User: This site on an ArsR family transcriptional regulator has a helix with exposed hydrophobic side chains, bordered by arginines and a charged loop. How does a minibinder cover the greasy part while accommodating the charges around it?

Target: MSVRRLHIGIRNAAERSTALREAMRRVASGDRPAEKAGLYFENIEELRRILTEKRLELLFAISRHRPESVHQLAGLVERDYKNVNTDITLLHGLGLVTLETKAGKGRAQVPKVPYDEIQVTIDLRNQRPAHAA

Starting binder: MSEAEFEEIVDQVLDKYFKKKSPDEIIKIIFKRFGKSFDTFPSKGEREKFIERVLKTFEKWEKR

A model of the two together, with the target as the first chain:
């Protein structure tokens, strides 16, 4: 089995436009749209604001411990359930976490990480300065 | 449907998702809004025509 890898990167508006055109032409020619091909942020500040240390710790905890519910996950990371559930919902919307309904009593949702590896690429040649304060 | 109606649907998807979703996800959302998926086009040619219309709308959207 190949390593399941997610690519995370920074794309400005022009790069997003180019990527969308390229994807449309690939799909037109016969390439099925990928299921969560990548995750891109406008800049480094957005990446850090969205993918916080605590949210990344959830990914490690899920991969390492394979909790059987979001509630069990919250216990493992010693965080309030409501806050962990909010983070899991955000991570699910980004495609970093999947939710599966557990068979049997309780119908708990089981969080899983569908990747073995996350690669972050920051291209230093095309960095734009942050906004002036 | 009219060209204006087509463009309005595509514009709505781009307004909402261009900065939030990957390119492939945006394409799937657009397909879904028109009741299509990659597999439901009658032919490759029909898929190409549909996507070319979307590309033309996207070019207009970018200029706004």

Advisor: The starting binder lays Ile27, Phe31, Ile51, Leu55 and Phe58 across a patch formed by target Leu20, Met24 and Val27. At the rim, binder Asp24, Asp39 and Glu62 pair with target Arg26, Arg32 and Arg21, respectively. All structures and binding outcomes here are computed, not measured. Each variant is built on and compared with the template, meaning the best design so far.

User: Do I27W and F58W together leave binding better or worse?

Advisor: Far worse, by prediction. In the template, binder Ile27 rests against target Ala23, Met24 and Val27, while binder Phe58 covers target Ser17, Leu20 and Arg21. With both tryptophans, the binder cannot be placed reliably. The bulky rings may overcrowd the interface, but neither can be blamed individually.

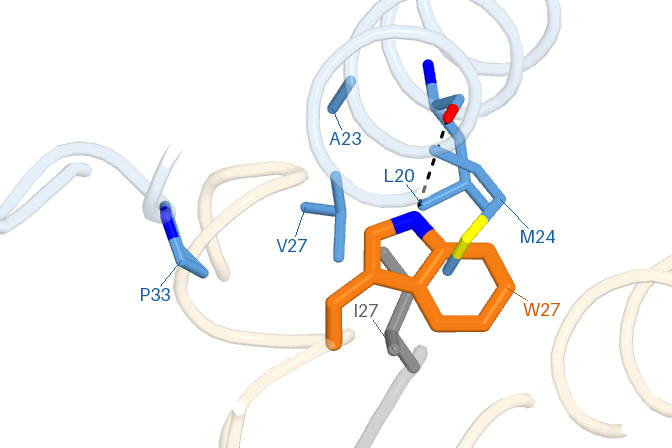
I27W is shown with the old side chain gray, the new one orange, and target residues, including Ala23, Met24 and Val27, blue. In every panel, a dashed line is a polar contact in that particular model; only those that persist from model to model count as bonds in the text.

User: Does the K19H variant hold onto the target as well as before?

Advisor: Yes, about as well, according to the prediction. Binder Lys19, in a loop, only grazes target Arg16. With histidine there, a backbone hydrogen bond to that arginine appears, without evident benefit.

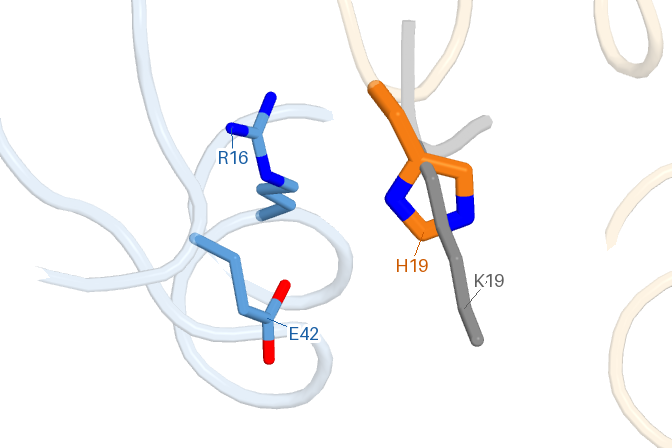
K19H is shown with target Arg16 and Glu42.

User: Does L55F damage the interface?

Advisor: No, predicted binding holds. On the binder's third helix, phenylalanine meets target Arg21, Met24 and Arg25 just as leucine does, and binder Phe58 gains contact with target Met24. There seems to be room for a ring, but no reward for it.

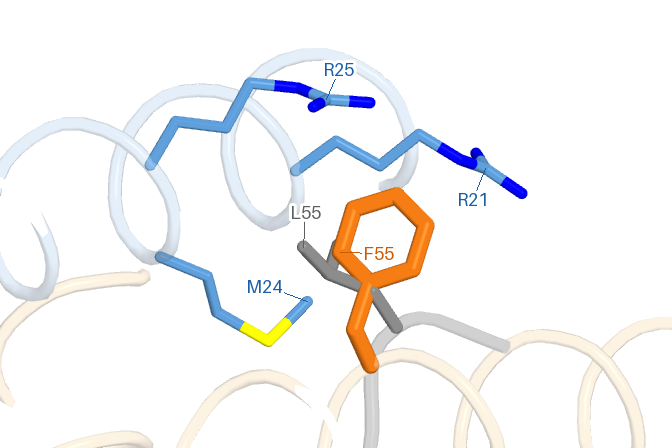
L55F is shown with target Arg21, Met24 and Arg25.

User: Would I regret ordering P23A, binding-wise?

Advisor: Not really; expected binding is unchanged. At the start of the binder's second helix, proline and alanine both touch target Ala19 and Leu20, suggesting that a small nonpolar side chain suffices.

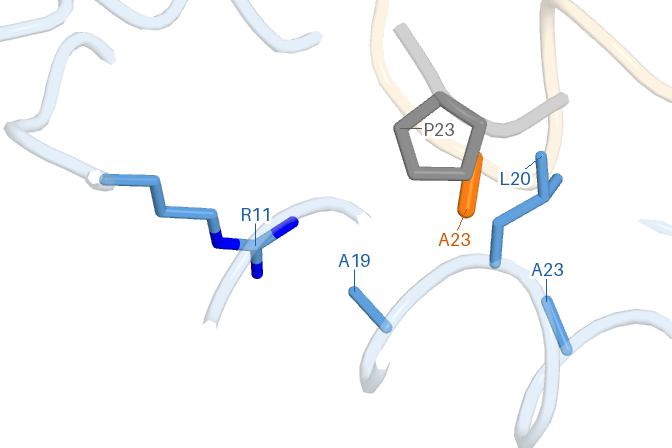
P23A is shown with target Ala19, Leu20 and Ala23.

User: Tell me whether P23A with I27V binds better or worse than the template.

Advisor: Neither; modelled binding looks about equal. Binder Ala23 again preserves the proline's contacts. Valine at binder position 27, a carbon smaller than isoleucine, loses target Ala23 but still reaches target Met24 and Val27, which appears to be enough.

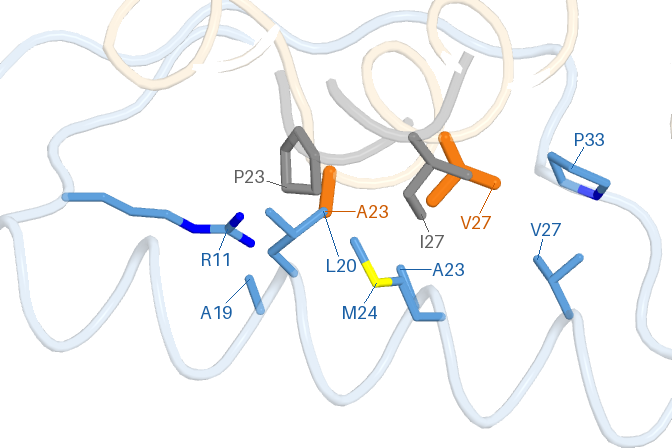
I27V and P23A are shown with target Ala19, Leu20, Ala23, Met24 and Val27.

User: With K19L and L55I, does the binder keep its grip?

Advisor: Yes, the predicted grip is much the same. Binder Leu19 leans on target Arg16 and makes a backbone hydrogen bond to it. Binder Ile55 gives up target Arg21 and Arg25 but retains target Met24, which binder Phe58 now touches too. These effects may be small or may cancel. The starting design remains the template.

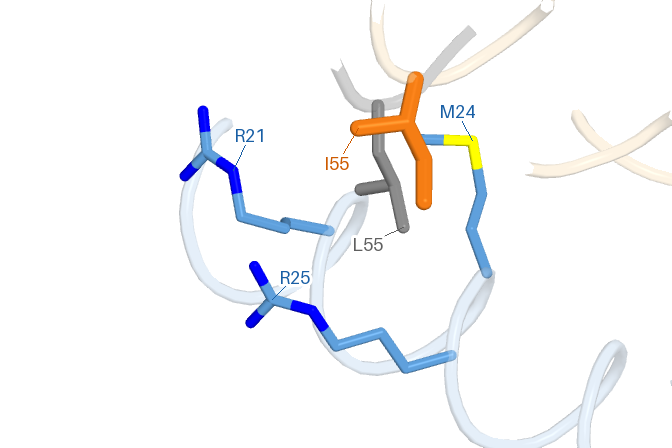
L55I is shown with target Arg21, Met24 and Arg25.

User: Can you tell me whether F18Y with S22E harms the interface?

Advisor: It does not; the pair is predicted to benefit binding. Both sit in the loop before the binder's second helix. Binder Tyr18 keeps phenylalanine's packing against target Arg16 and Leu20, and hydrogen-bonds to the backbone of target Ser17. Where binder Ser22 only brushes target Gly38, glutamate forms salt bridges with target Arg11 and Lys36 and a hydrogen bond with target Tyr40. Elsewhere, binder Glu25 meets target Ala37, and binder Glu59 pairs with target Arg21.

A longer, acidic side chain plausibly suits this basic corner, though the credit cannot be split between the changes. Both enter the template.

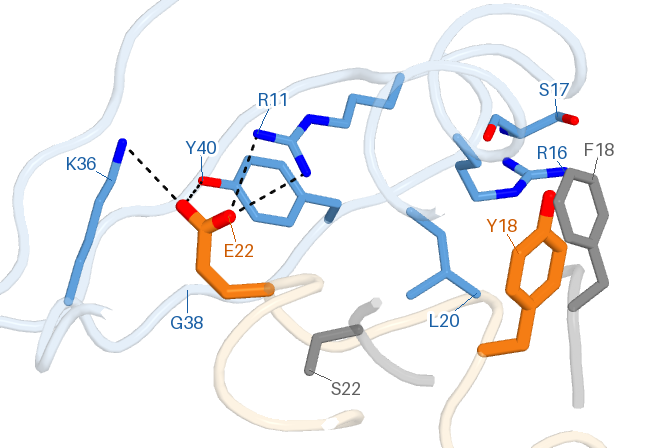
F18Y and S22E are shown with target Arg11, Arg16, Ser17, Leu20, Lys36 and Tyr40.

User: Is E25D something I'd regret ordering?

Advisor: Probably; computed binding gets worse. Binder Glu25, on the second helix, touches target Ala37 and hydrogen-bonds to the backbone of target Gly38. Aspartate loses both contacts and lies near the similarly charged target Glu35, while binder Glu22 loses its salt bridge to target Lys36. The shorter side chain may hold its charge in an awkward place.

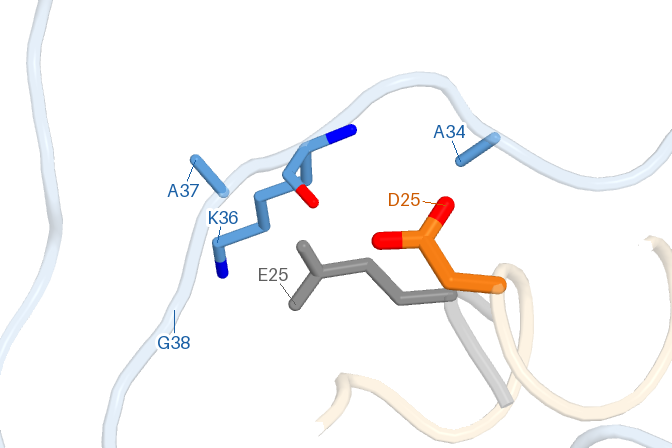
E25D is shown with target Lys36, Ala37 and Gly38.

User: Is binding better or worse with F31M and E62W?

Advisor: Worse, in the prediction. Binder Phe31 sits against target Val27, which methionine hardly reaches. Binder Trp62 touches target Ser17 but forfeits glutamate's hydrogen bond to it and the salt bridge to target Arg21. Binder Glu25, Ile51 and Leu55 also lose some packing. Thinner hydrophobic cover, lost polar pairing or both could be responsible.

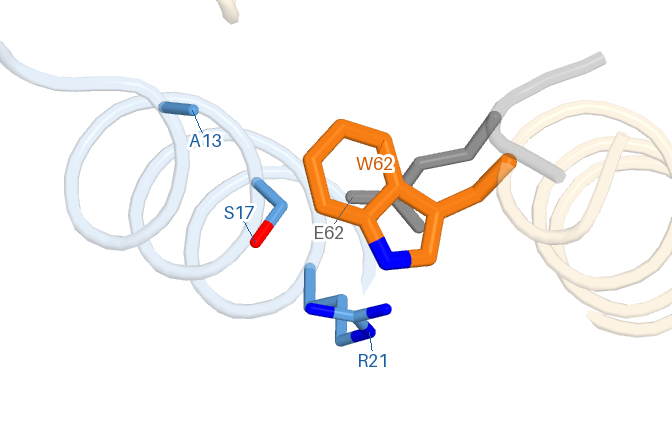
E62W is shown with target Ala13, Ser17 and Arg21.

User: Does the E22R variant hold on as well as the template?

Advisor: No, it is expected to hold on less well. Binder Arg22 keeps the hydrogen bond to target Tyr40, lies along target Lys36, Ala37 and Gly38, and bonds to that lysine's backbone. However, glutamate's salt bridges to target Arg11 and Lys36 disappear. Extra packing probably cannot make up for a positive charge among positive neighbours.

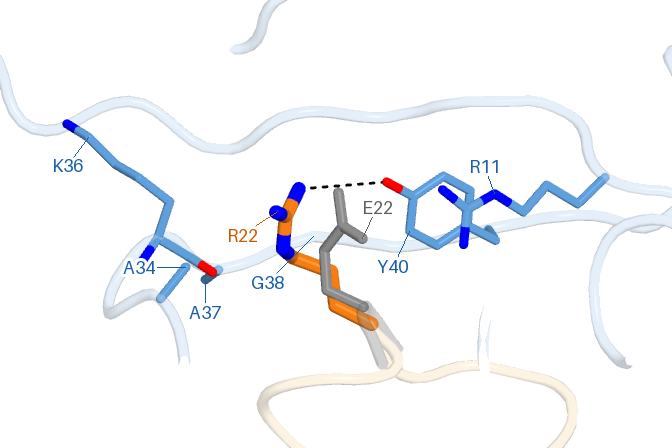
E22R is shown with target Arg11, Lys36, Ala37, Gly38 and Tyr40.

User: Would E52D damage the interface?

Advisor: No, it improves predicted binding and joins the template. Neither acid at this position on the binder's third helix has a lasting target contact. Elsewhere, binder Phe58 gains target Met24, binder Arg47 loses its packing with target Val27 and its hydrogen bond to target Ala28, and binder Leu55 loses target Arg21. These shifts do not explain the gain.

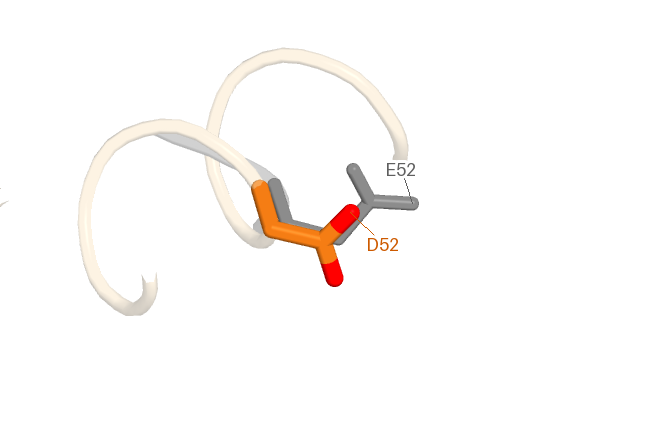
E52D is shown with no target residue close enough to draw.

User: Would I be sorry to order K20Y with E25Q?

Advisor: Not really; modelled binding stays level, so the template stands. Binder Lys20 lies against target Leu39 and Phe41, shares a backbone hydrogen bond with target Tyr40 in the same strand, and forms a salt bridge with target Glu46. Tyrosine keeps the strand contacts, reaches target Leu94 and replaces the salt bridge with a hydrogen bond, while binder Lys19 takes over the charge pairing. Binder Gln25 preserves glutamate's contacts. Other contacts come and go, perhaps in an even trade.

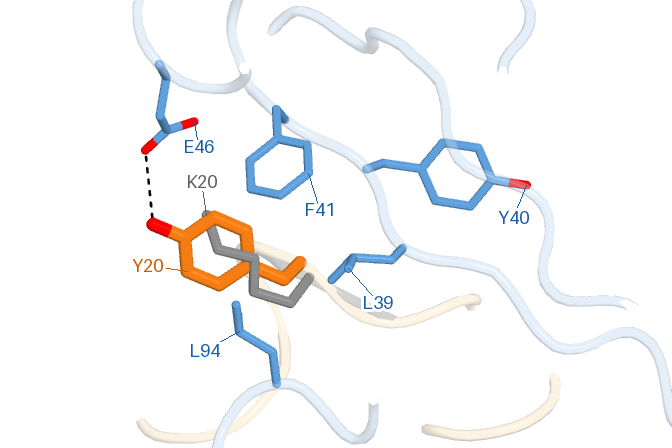
K20Y is shown with target Leu39, Tyr40, Phe41, Glu46 and Leu94.

User: Tell me whether K28L leaves binding better or worse.

Advisor: Worse, as computed. Binder Lys28, on the second helix, touches target Pro33, hydrogen-bonds to the backbone of target Ala34 and pairs with target Glu35. Leucine rests against the proline and glutamate but makes neither polar interaction, suggesting that this loop prefers a positively charged partner.

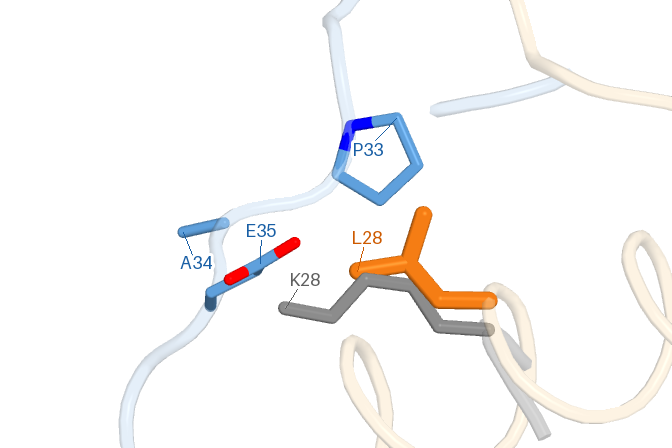
K28L is shown with target Pro33, Ala34 and Glu35.

User: Does the K21G variant still hold the target as well?

Advisor: Yes, and it is predicted to hold even better, so it becomes the template. Lysine and glycine at this binder loop position both merely skim target Gly38 and Tyr40. Binder Glu22 gains packing with target Gly38 but loses its salt bridges, and binder Arg47 regains target Val27. Binder Glu25 leaves target Ala37 and sits near target Glu35.

The contacts do not account for the improvement, and they caution against blaming similar losses for the E25D result. Glycine may allow a backbone shape that is difficult for lysine.

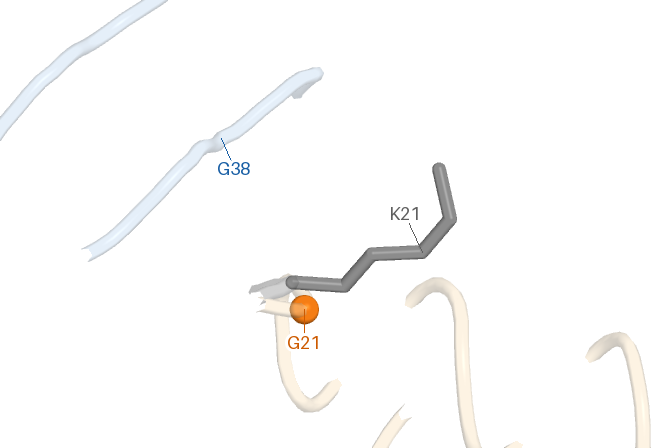
K21G is shown with target Gly38.

User: Does Q12E hurt the interface?

Advisor: No, binding is expected to hold. Neither glutamine nor glutamate at this position on the binder's first helix keeps contact with the target, so the added charge presumably matters little.

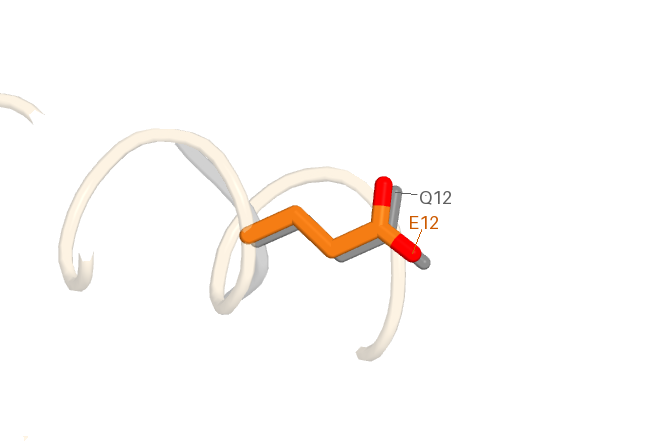
Q12E is shown with no target residue near enough to draw.

User: Would I regret ordering E25K with K28R?

Advisor: Not really; predicted binding is about the same. Binder Lys25 removes the like-charge encounter with target Glu35 but finds no stable partner. Binder Arg28 keeps lysine's contact with target Pro33 and salt bridge to target Glu35, adding a hydrogen bond to the backbone of target Ala34. The charges look better matched, yet the pair brings no clear gain and is not carried forward.

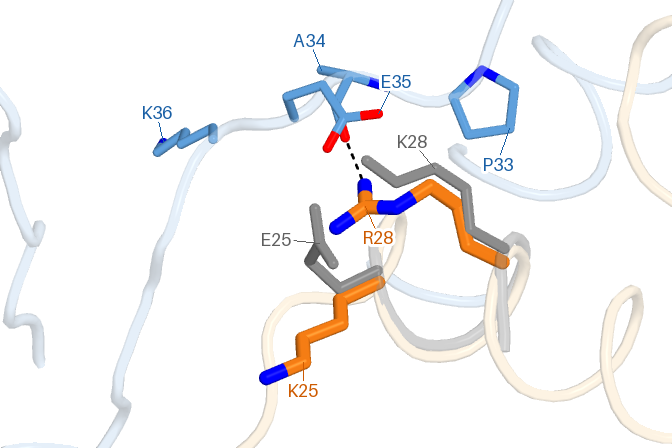
K28R and E25K are shown with target Pro33, Ala34, Glu35 and Lys36.

User: On the current template, is L55F better or worse?

Advisor: Neither; computed binding is again about equal. Binder Phe55 adds target Arg25 to leucine's contacts with target Arg21 and Met24, and binder Phe58 also reaches that methionine. Binder Arg47 loses contacts with target Val27 and Ala28, possibly offsetting this.

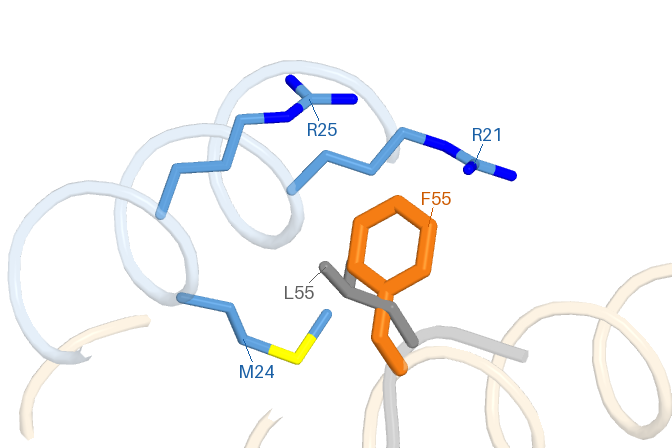
L55F is shown beside target Arg21, Met24 and Arg25.

User: Which design comes out best, and what does this target want?

Advisor: The best carries F18Y, K21G, S22E and E52D. It is predicted to bind far better than the starting design, with a confidently modelled interface.

Final binder: MSEAEFEEIVDQVLDKYYKKGEPDEIIKIIFKRFGKSFDTFPSKGEREKFIDRVLKTFEKWEKR

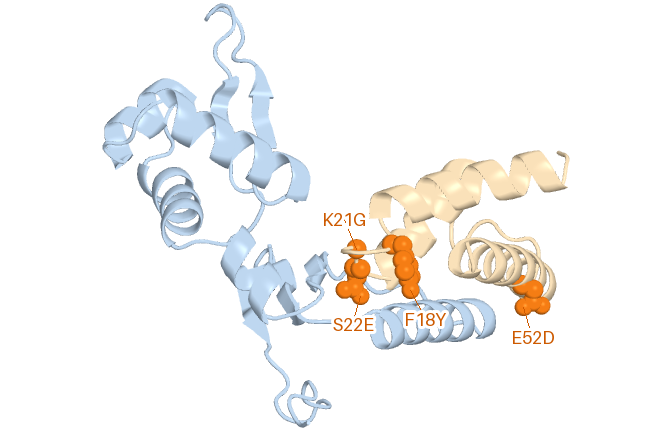
The whole final complex is shown with the target pale blue, the binder pale orange and the side chains that differ from the start as orange spheres.

The predictions favor a hydrophobic face, built from binder Ile27, Phe31, Phe38, Ile51, Leu55 and Phe58, over target Leu20, Met24 and Val27. Modest substitutions are tolerated, including alanine at binder position 23, valine at 27 and phenylalanine at 55.

Around that face, they favor complementary charges: an acid rather than arginine at binder position 22, and lysine or arginine at 28, facing target Glu35. Binder Asp24, Asp39, Glu59 and Glu62 pair with target arginines, though none is tested alone. In the binder's loop, Tyr18 meets the target helix, and Lys20 or Tyr20 bonds to the target strand. Binder Gly21 and Asp52 help for reasons the contacts leave open.

The predictions argue against tryptophans at both binder positions 27 and 58, the combination of F31M and E62W, aspartate at 25, arginine at 22, and leucine in place of the positive charge at 28.